# Side-chain replacements in an antibody Fv against ThiS

The binder covers a face of the gammaproteobacterial sulfur carrier protein ThiS that runs from the end of a helix, through the following loop, to neighbouring strands and the glycine-rich tail. All structures and binding outcomes here are computational estimates, and none has been measured.

Target: MQIILNGSPREIADGMRVSELVEYLELLGQRFAIEINAELIPRSRFAEHRLAPGDKVEIIQAVGGG

Starting design: VH: EVKLEESGGGLVQPGGSMKLSCVASGIDFEVSALSWVRQSPEKGLEWVAEILSEVMNYATHYAASVKGRFTISRDDSKSSVYLQMNNLRPEDTGIYYCTTRYSSSDKKAYWGQGTSLTVSS VL: DIVLTQSPASLAVSLGQRATISCRASESLDDDGENFLNWFQQRPGQPPKLLIYAGSNLASGVPARFSGSGSGTDFSLNIHPMEEDDTAMYFCQQTFSNVITFGGGTKLEIK

Co-folded model of the target and the binder:
């Protein structure tokens, strides 16, 4: 299925979870924020949230300190 | 096997320039971030710069001590990352390592052997 | 920048005993229960090697006698039992910020 990842089309496995996308993109152990269709997805929800075809995914490297 | 090989270090006068190179074989450049870390007896380990993957739009970040003087770049077709260093100072003296972040596929972070830079009259 | 303060600066431990190295961060490294602190080992003449990532997870090939603990601002690296090959410098690193910093290091040697 296709999503829009940081403004570019990308093919991913059907029903992929956000946690699996994070591993696939080599982002484990890095701090970042994920928005899906302009909604922030907290890290506690990564393992349960499934991506859908056409999802607009923005991955933003977190700024330090708050 | 993953192998990071740095080159380009040497002796340079203050105010001079130097370009470091790192060839990183055996890693997936499409998703890999790459960094330069330096080490000296006075400062210990000091992160210098990073350049993120294509997916992250090749975003760059710099330590405050080098911002405006150093430029990190990469050429994915050559499996290489570079550090252009301008207006060098004696405080930039050290061993420069090319590194990867933790990789979830390998469960390792990779470091080269380093290349030595000396900034001295 | 996030300052990491390691203690002690130097530590001597008898073979088979426990070594404990502390790292304190100037601000919390916790984000939603994940702690963005890593530990590295540097043996003489070698580049650093990752031991522990995200506070407590062992990197590939690292023996189980190494363990990481702590959260927020206070973290520890534990080595038990101490072996001769563990004589090295040890560094903590934070990746909470996009400006990455290291601790000052701890020299560990056999007593």
């Amino acid at each position: 299925m296709q999503i829009i990842l940081n403004g570019s089309p990308r093919e991913i496995a059907d029903g992929m979870r956000v946690s699996e996308l994070v591993e696939y993109l080599e982002l484990l152990g890095q701090r970042f924020a994920i928005e899906i269709n302009a909604e922030l997805i907290p890290r506690s929800r990564f393992a349960e949230h499934r991506l859908a075809p056409g999802d607009k995914v923005e991955i933003i490297q977190a700024v330090g300190g708050g | 096997e993953v192998k990071l090989e740095e080159s380009g270090g040497g002796l340079v006068q203050p105010g001079g320039s130097m370009k470091l190179s790192c060839v990183a074989s055996g890693i997936d450049f499409e998703v890999s971030a790459l960094s330069w870390v330096r080490q000296s007896p006075e400062k210990g380990l000091e992160w210098v710069a990073e350049i993120l993957s294509e997916v992250m739009n090749y975003a760059t970040h710099y330590a405050a001590s080098v911002k405006g003087r150093f430029t990190i770049s990469r050429d994915d077709s050559k499996s290489s990352v570079y550090l252009q260093m301008n207006n060098l100072r004696p405080e930039d003296t050290g061993i420069y390592y090319c590194t990867t972040r933790y990789s979830s596929s390998d469960k390792k972070a990779y470091w080269g052997q380093g290349t030595s830079l000396t900034v001295s009259s | 920048d996030i300052v990491l303060t390691q203690s002690p600066a130097s530590l001597a431990v008898s073979l088979g005993q426990r070594a404990t190295i502390s790292c304190r961060a100037s601000e919390s490294l916790d984000d939603d229960g994940e702690n963005f602190l890593n530990w590295f080992q540097q043996r003489p003449g070698q580049p650093p090697k990752l031991l522990i990532y995200a506070g407590s997870n062992l990197a590939s090939g690292v023996p189980a006698r190494f363990s990481g603990s702590g959260s927020g601002t206070d973290f520890s690296l534990n080595i038990h039992p101490m072996e001769e090959d563990d004589t090295a410098m040890y560094f903590c690193q934070q990746t909470f910020s996009n400006v990455i910093t290291f601790g000052g290091g701890t020299k560990l040697e056999i007593k």

Binder residues carry the prefix VH or VL, and unprefixed residues belong to the target. Numbering is sequential along each chain rather than by an antibody scheme. Each candidate is made from, and compared with, the parent, meaning the best design so far.

## 1. VL F36L and VL S97N

VL F36, in CDR-L1, lies against G29, Q30 and R31, while VL S97, in CDR-L3, grazes G64. The predicted outcome is essentially no change in affinity, so the parent stays. Leucine covers the same loop residues and asparagine rests on G64, suggesting that the loop does not require an aromatic partner.

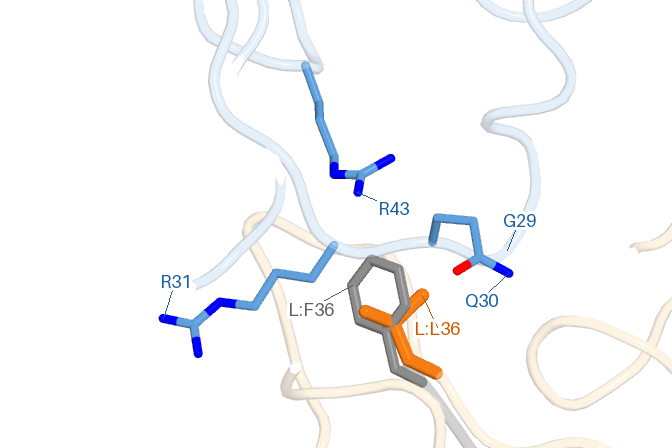
VL F36L beside G29, Q30, R31 and R43, with the old side chain gray, the new one orange and target residues blue. Here and below, any dashes link polar atoms that lie close in one sampled model; the discussion ignores those that don't recur across predictions.

## 2. VH L52I and VL E34V

VH L52, in CDR-H2, rests on Q61, and VL E34, in CDR-L1, forms a salt bridge with R43. Predicted affinity is compromised, and the pair is dropped. Isoleucine loses hold of Q61, as does the framework residue VH H61. Valine touches R43 but offers no polar partner, so either site could be responsible.

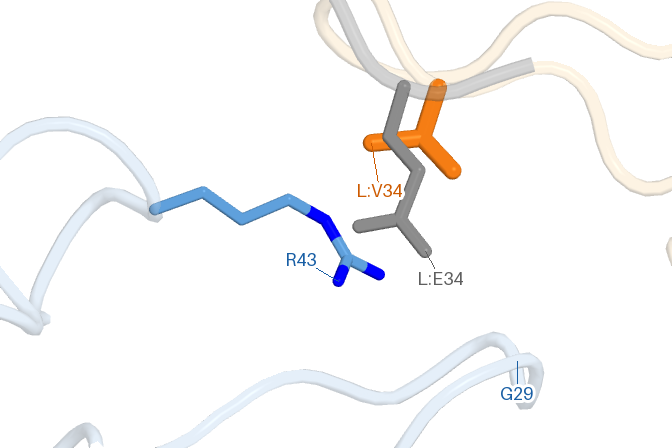
VL E34V with G29 and R43.

## 3. VL D31T and VL F36L

VL D31, in CDR-L1, lies against R31 in a salt bridge, and VL F36 covers the same loop. This candidate is predicted to stick less well than the parent and is set aside. Leucine keeps its contacts, but threonine only brushes R43. Since VL F36L was tolerated earlier, the lost charge pair is the likelier cause.

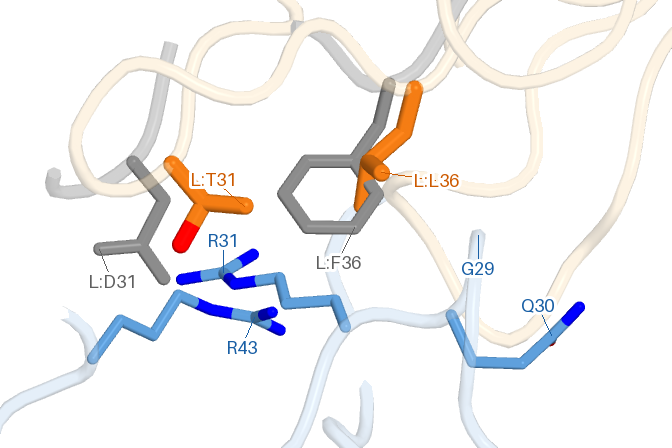
VL F36L and VL D31T with G29, Q30, R31 and R43.

## 4. VL D31P and VL E34N

The original acids pair with R31 and R43, respectively. The prediction is a loss of affinity, and neither replacement is kept. Proline makes no lasting contact, and asparagine merely leans on R43. Removing both negative charges probably leaves these arginines poorly complemented.

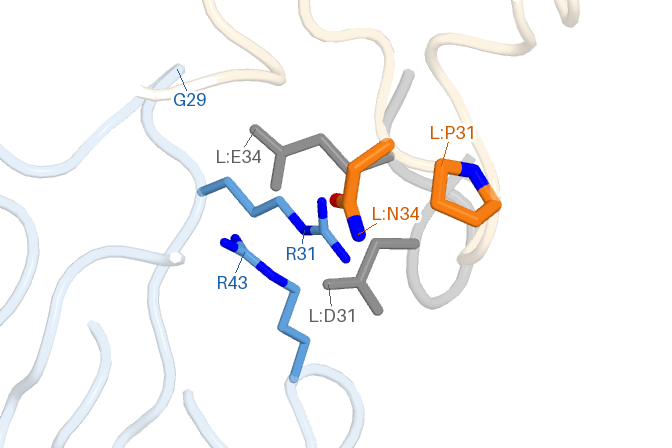
VL E34N and VL D31P with G29, R31 and R43.

## 5. VH L34M and VH S105D

VH L34, in CDR-H1, has no stable target contact, whereas VH S105, in CDR-H3, hydrogen-bonds to E26. Predicted affinity is effectively unaltered, and the parent stands. Methionine also stays out of the interface, and aspartate puts a like charge near E26. New contacts elsewhere, with Q61 and G29, may offset the repulsion.

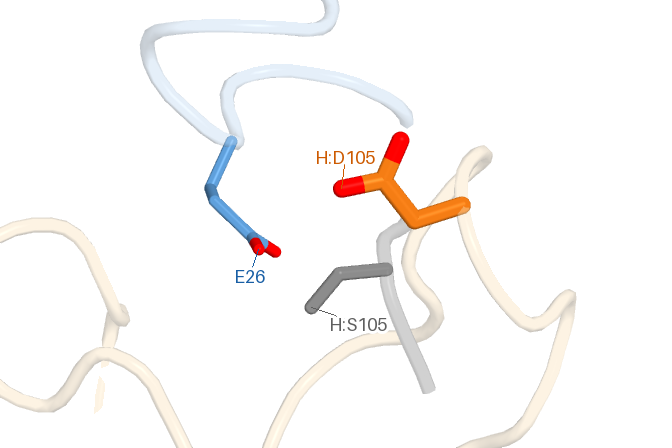
VH S105D with E26.

## 6. VH E30D and VL F36G

VH E30, in CDR-H1, forms a salt bridge with R10, and VL F36 spans G29 to R31. The candidate is expected to hold about as well as the parent, which is retained. Neither new residue engages the target, although VL D31 gains a salt bridge with R43. Both original contacts appear dispensable here.

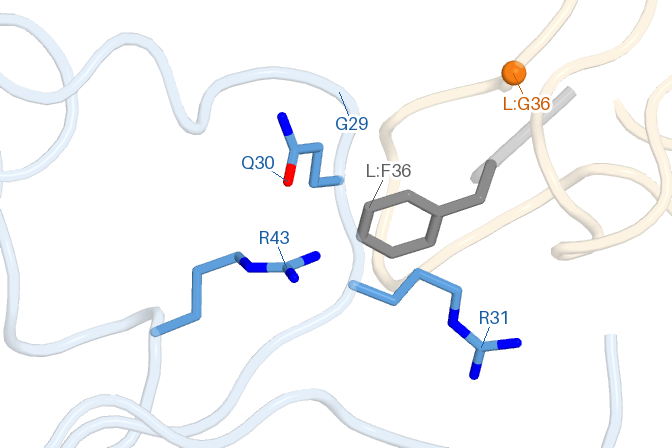
VL F36G with G29, Q30, R31 and R43.

## 7. VH E30T and VL D32F

VH E30 pairs with R10, while VL D32, in CDR-L1, touches R43 and hydrogen-bonds to its backbone. No real change in affinity is predicted, so the parent remains. Both positions lose contact, but new hydrogen bonds from VH R101 to G29 and VL N98 to Q61 may compensate.

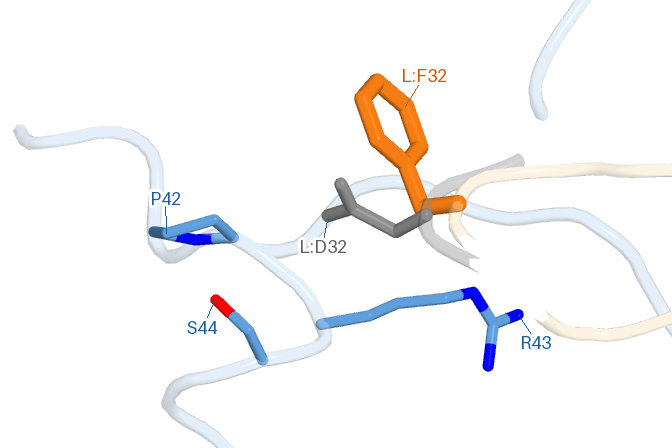
VL D32F with P42, R43 and S44.

## 8. VH V55I and VL F96W

VH V55, in CDR-H2, sits on L5 and L25, and VL F96, in CDR-L3, on R31. Their backbones hydrogen-bond to N6 and R31, respectively. Computed affinity is about the same, and neither replacement advances. Isoleucine trades L25 for R10, and tryptophan also reaches G65. The backbone bonds survive, and extra bulk seems to add little.

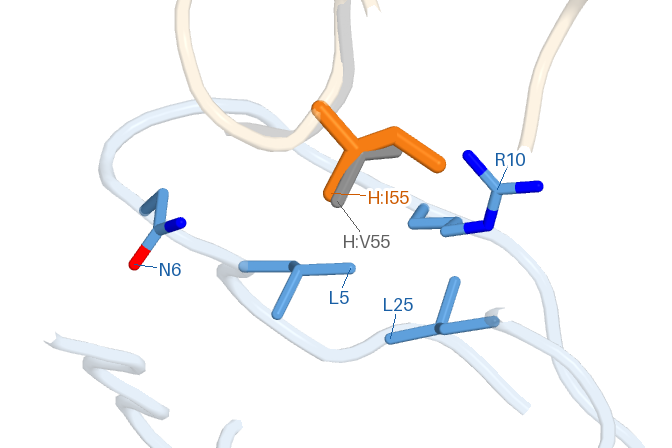
VH V55I with L5, N6, R10 and L25.

## 9. VH S104R and VL F36S

VH S104, in CDR-H3, hydrogen-bonds to E26 and the E23 backbone and touches L28. VL F36 covers G29 to R31. The candidate is predicted to stick far less well than the parent and is discarded. Arginine only rests on E23, and the new serine skims G29. Because glycine was tolerated at VL 36, the lost VH S104 hydrogen bonds are the stronger suspect.

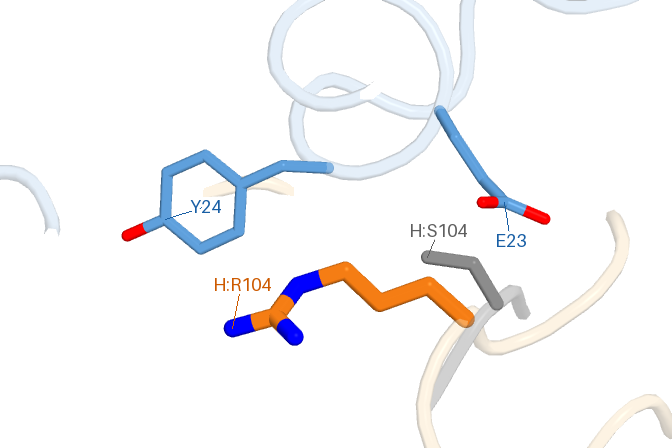
VH S104R with E23 and Y24, the old binder overlaid on the new pose.

## 10. VH E30A and VL D32N

The original residues engage R10 and R43, respectively. The predicted outcome is little change in affinity, and the parent is kept. Neither alanine nor asparagine holds the target, while the G29 and Q61 bonds of candidate 7 reappear. Again, neither acid seems essential.

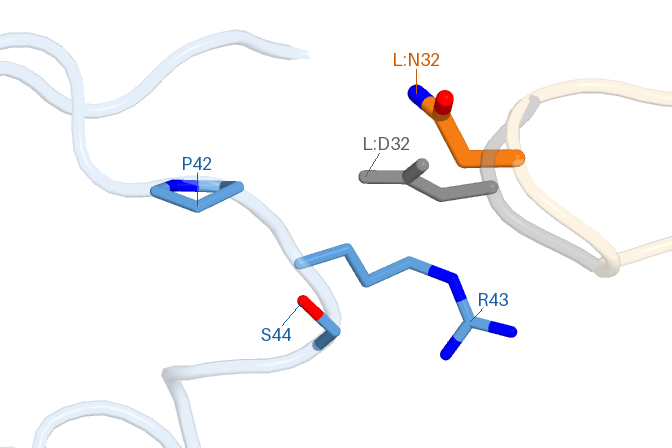
VL D32N with P42, R43 and S44.

## 11. VH E30R and VH R101T

VH E30 pairs with R10, and VH R101, in CDR-H3, lies along Q30. Affinity is predicted to be compromised, so both replacements are dropped. Neither new residue makes lasting contact. Earlier tolerance at VH 30 points toward the loss of VH R101, although an arginine near R10 could also be unfavorable.

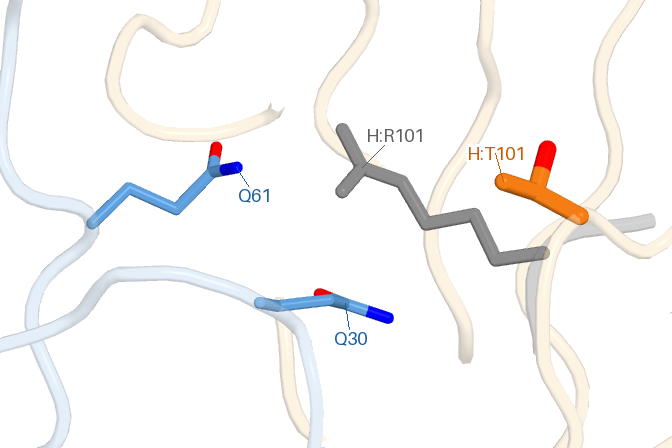
VH R101T with Q30 and Q61.

## 12. VH Y102K and VL D31T

VH Y102, in CDR-H3, rests on L28, and VL D31 pairs with R31. This binder is expected to hold much more weakly than the parent and goes no further. Lysine only grazes E26 and L28, and threonine R31. The drop exceeds that of candidate 3, which shares VL D31T, so a charge beside the nonpolar L28 may add to the cost.

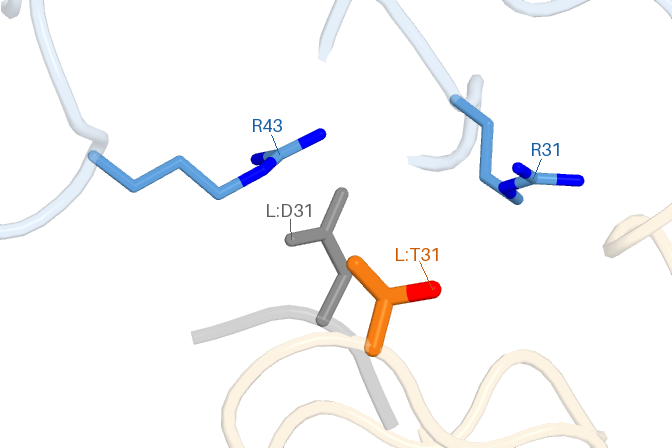
VL D31T with R31 and R43.

## 13. VH E30Y and VH V31H

VH E30 pairs with R10, and its neighbour VH V31 touches L25 and E26. A gain of affinity is predicted, and this candidate becomes the parent. Histidine extends across Y24, L25 and E26. Tyrosine scarcely meets R10, which now pairs with VH E54, and VH R101 bonds to the G29 backbone. Broader coverage of the helix end plausibly helps, though neither replacement is isolated.

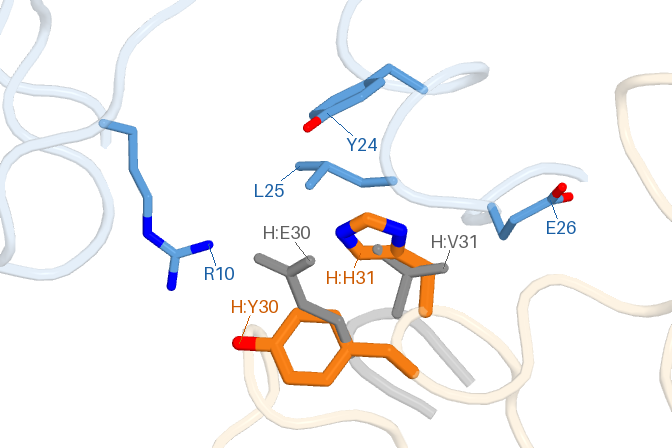
VH V31H and VH E30Y with R10, Y24, L25 and E26.

## 14. VH L52T and VH S104K

VH L52 contacts Q61, while VH S104 hydrogen-bonds to E23 and E26. Modelled affinity is compromised, and the parent stands. Threonine only brushes Q30 and Q61. Lysine lies against E23 and L28 without serine's bonds, suggesting that a positive charge near these acids cannot substitute for a well-placed hydroxyl.

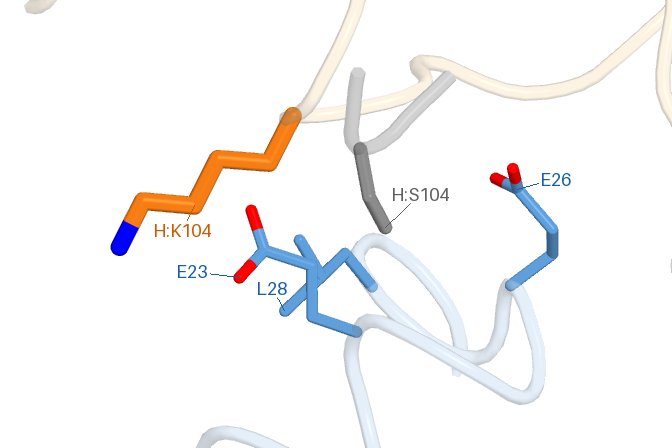
VH S104K with E23, E26 and L28.

## 15. VH R101F and VL D31E

VH R101 touches Q30 and bonds to the G29 backbone, and VL D31 pairs with R31. The candidate is predicted to stick less well than the parent and is not kept. Glutamate preserves the salt bridge, whereas phenylalanine disengages and VH Y102 loses G29. A looser grip on this loop is the likelier explanation.

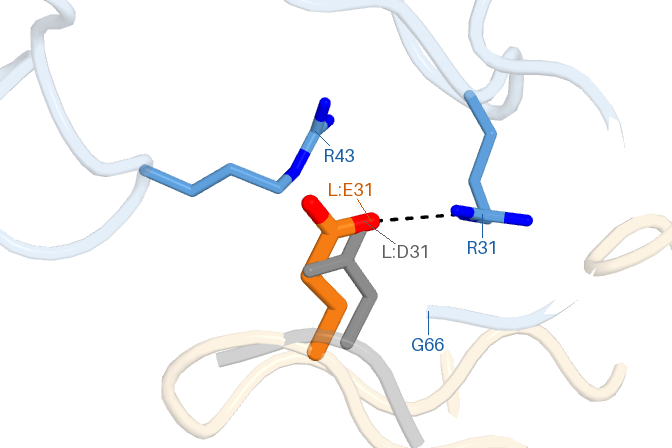
VL D31E with R31, R43 and G66.

## 16. VH S104M and VL D32W

VH S104 bonds to E23 and E26, and in this parent VL D32 bonds to both R43 and S44. The prediction is a loss of affinity, so the pair is dropped. Methionine touches E23 and L28 without hydrogen bonding, and tryptophan makes no stable contact. Earlier tolerance at VL 32 again implicates the missing serine.

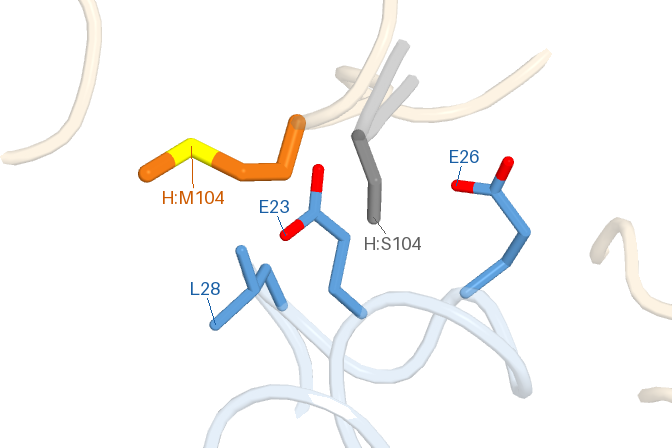
VH S104M with E23, E26 and L28.

## 17. VH Y102M and VL E34Q

VH Y102 covers L28 and G29 and bonds to the G29 backbone, while VL E34 pairs with R43. Predicted affinity is improved, and both replacements enter the parent. Methionine only skims E26 and L28. Glutamine rests on R43 and hydrogen-bonds to it, as the backbones of VL D31 and VL D32 now do. This network may explain the gain, but the two contributions cannot be separated.

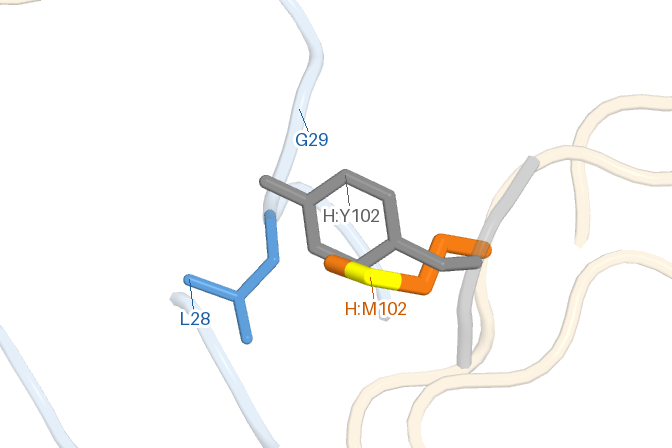
VH Y102M with L28 and G29.

## 18. VH H31I and VH M56N

VH H31 spans Y24 to E26, and VH M56, in CDR-H2, lies on L27, I59 and Q61. The candidate is expected to hold far less well than the parent, which is retained. Isoleucine loses L25, and asparagine bonds to Q61 but leaves L27 and I59. Reduced hydrophobic coverage probably contributes, as may the loss of the VH E54 salt bridge with R10.

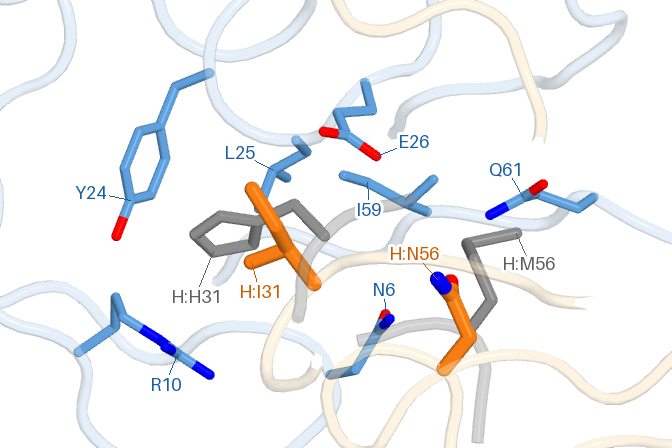
VH H31I and VH M56N with N6, R10, Y24, L25, E26, I59 and Q61.

## Final design

The best design is candidate 17, carrying VH E30Y, VH V31H, VH Y102M and VL E34Q. Its interface is modelled with confidence, and it is predicted to bind far better than the starting design.

Final sequence: VH: EVKLEESGGGLVQPGGSMKLSCVASGIDFYHSALSWVRQSPEKGLEWVAEILSEVMNYATHYAASVKGRFTISRDDSKSSVYLQMNNLRPEDTGIYYCTTRMSSSDKKAYWGQGTSLTVSS VL: DIVLTQSPASLAVSLGQRATISCRASESLDDDGQNFLNWFQQRPGQPPKLLIYAGSNLASGVPARFSGSGSGTDFSLNIHPMEEDDTAMYFCQQTFSNVITFGGGTKLEIK

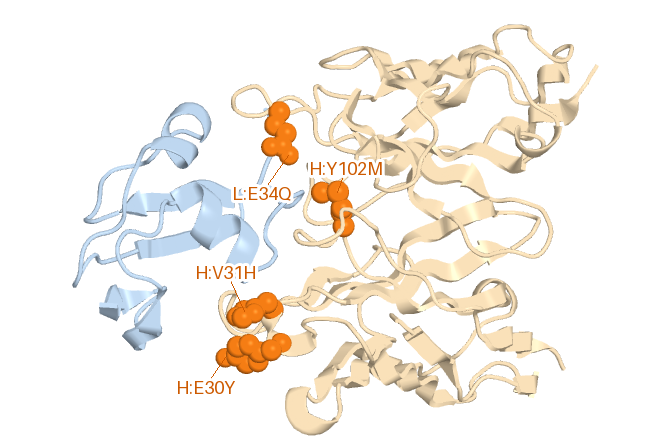
The final complex, with the target pale blue, the binder pale orange and side chains that differ from the start as orange spheres.

## What the target asks of a binder

Because every candidate carries paired replacements, these preferences are inferences. At the helix end, the predictions favor histidine at VH 31 across Y24 to E26, and a small hydrogen-bonding serine at VH 104 against E23 and E26. They also favor arginine at VH 101 along G29 and Q30, leucine at VH 52 against Q61, and nonpolar side chains at VH 55 and VH 56 over L5, L25, L27 and I59.

Among the target's arginines, R31 appears to want an acid at VL 31. R43 is served by a long polar side chain at VL 34, with glutamine in the best design. VH 30, VL 32 and VL 36 tolerate varied residues despite their starting contacts.

The predictions argue against long side chains at VH 104, threonine or phenylalanine at VH 101, lysine at VH 102, and shorter residues at VL 34. They also disfavor removing the charge at VL 31 or uncovering the hydrophobic surface beneath VH 31 and VH 56.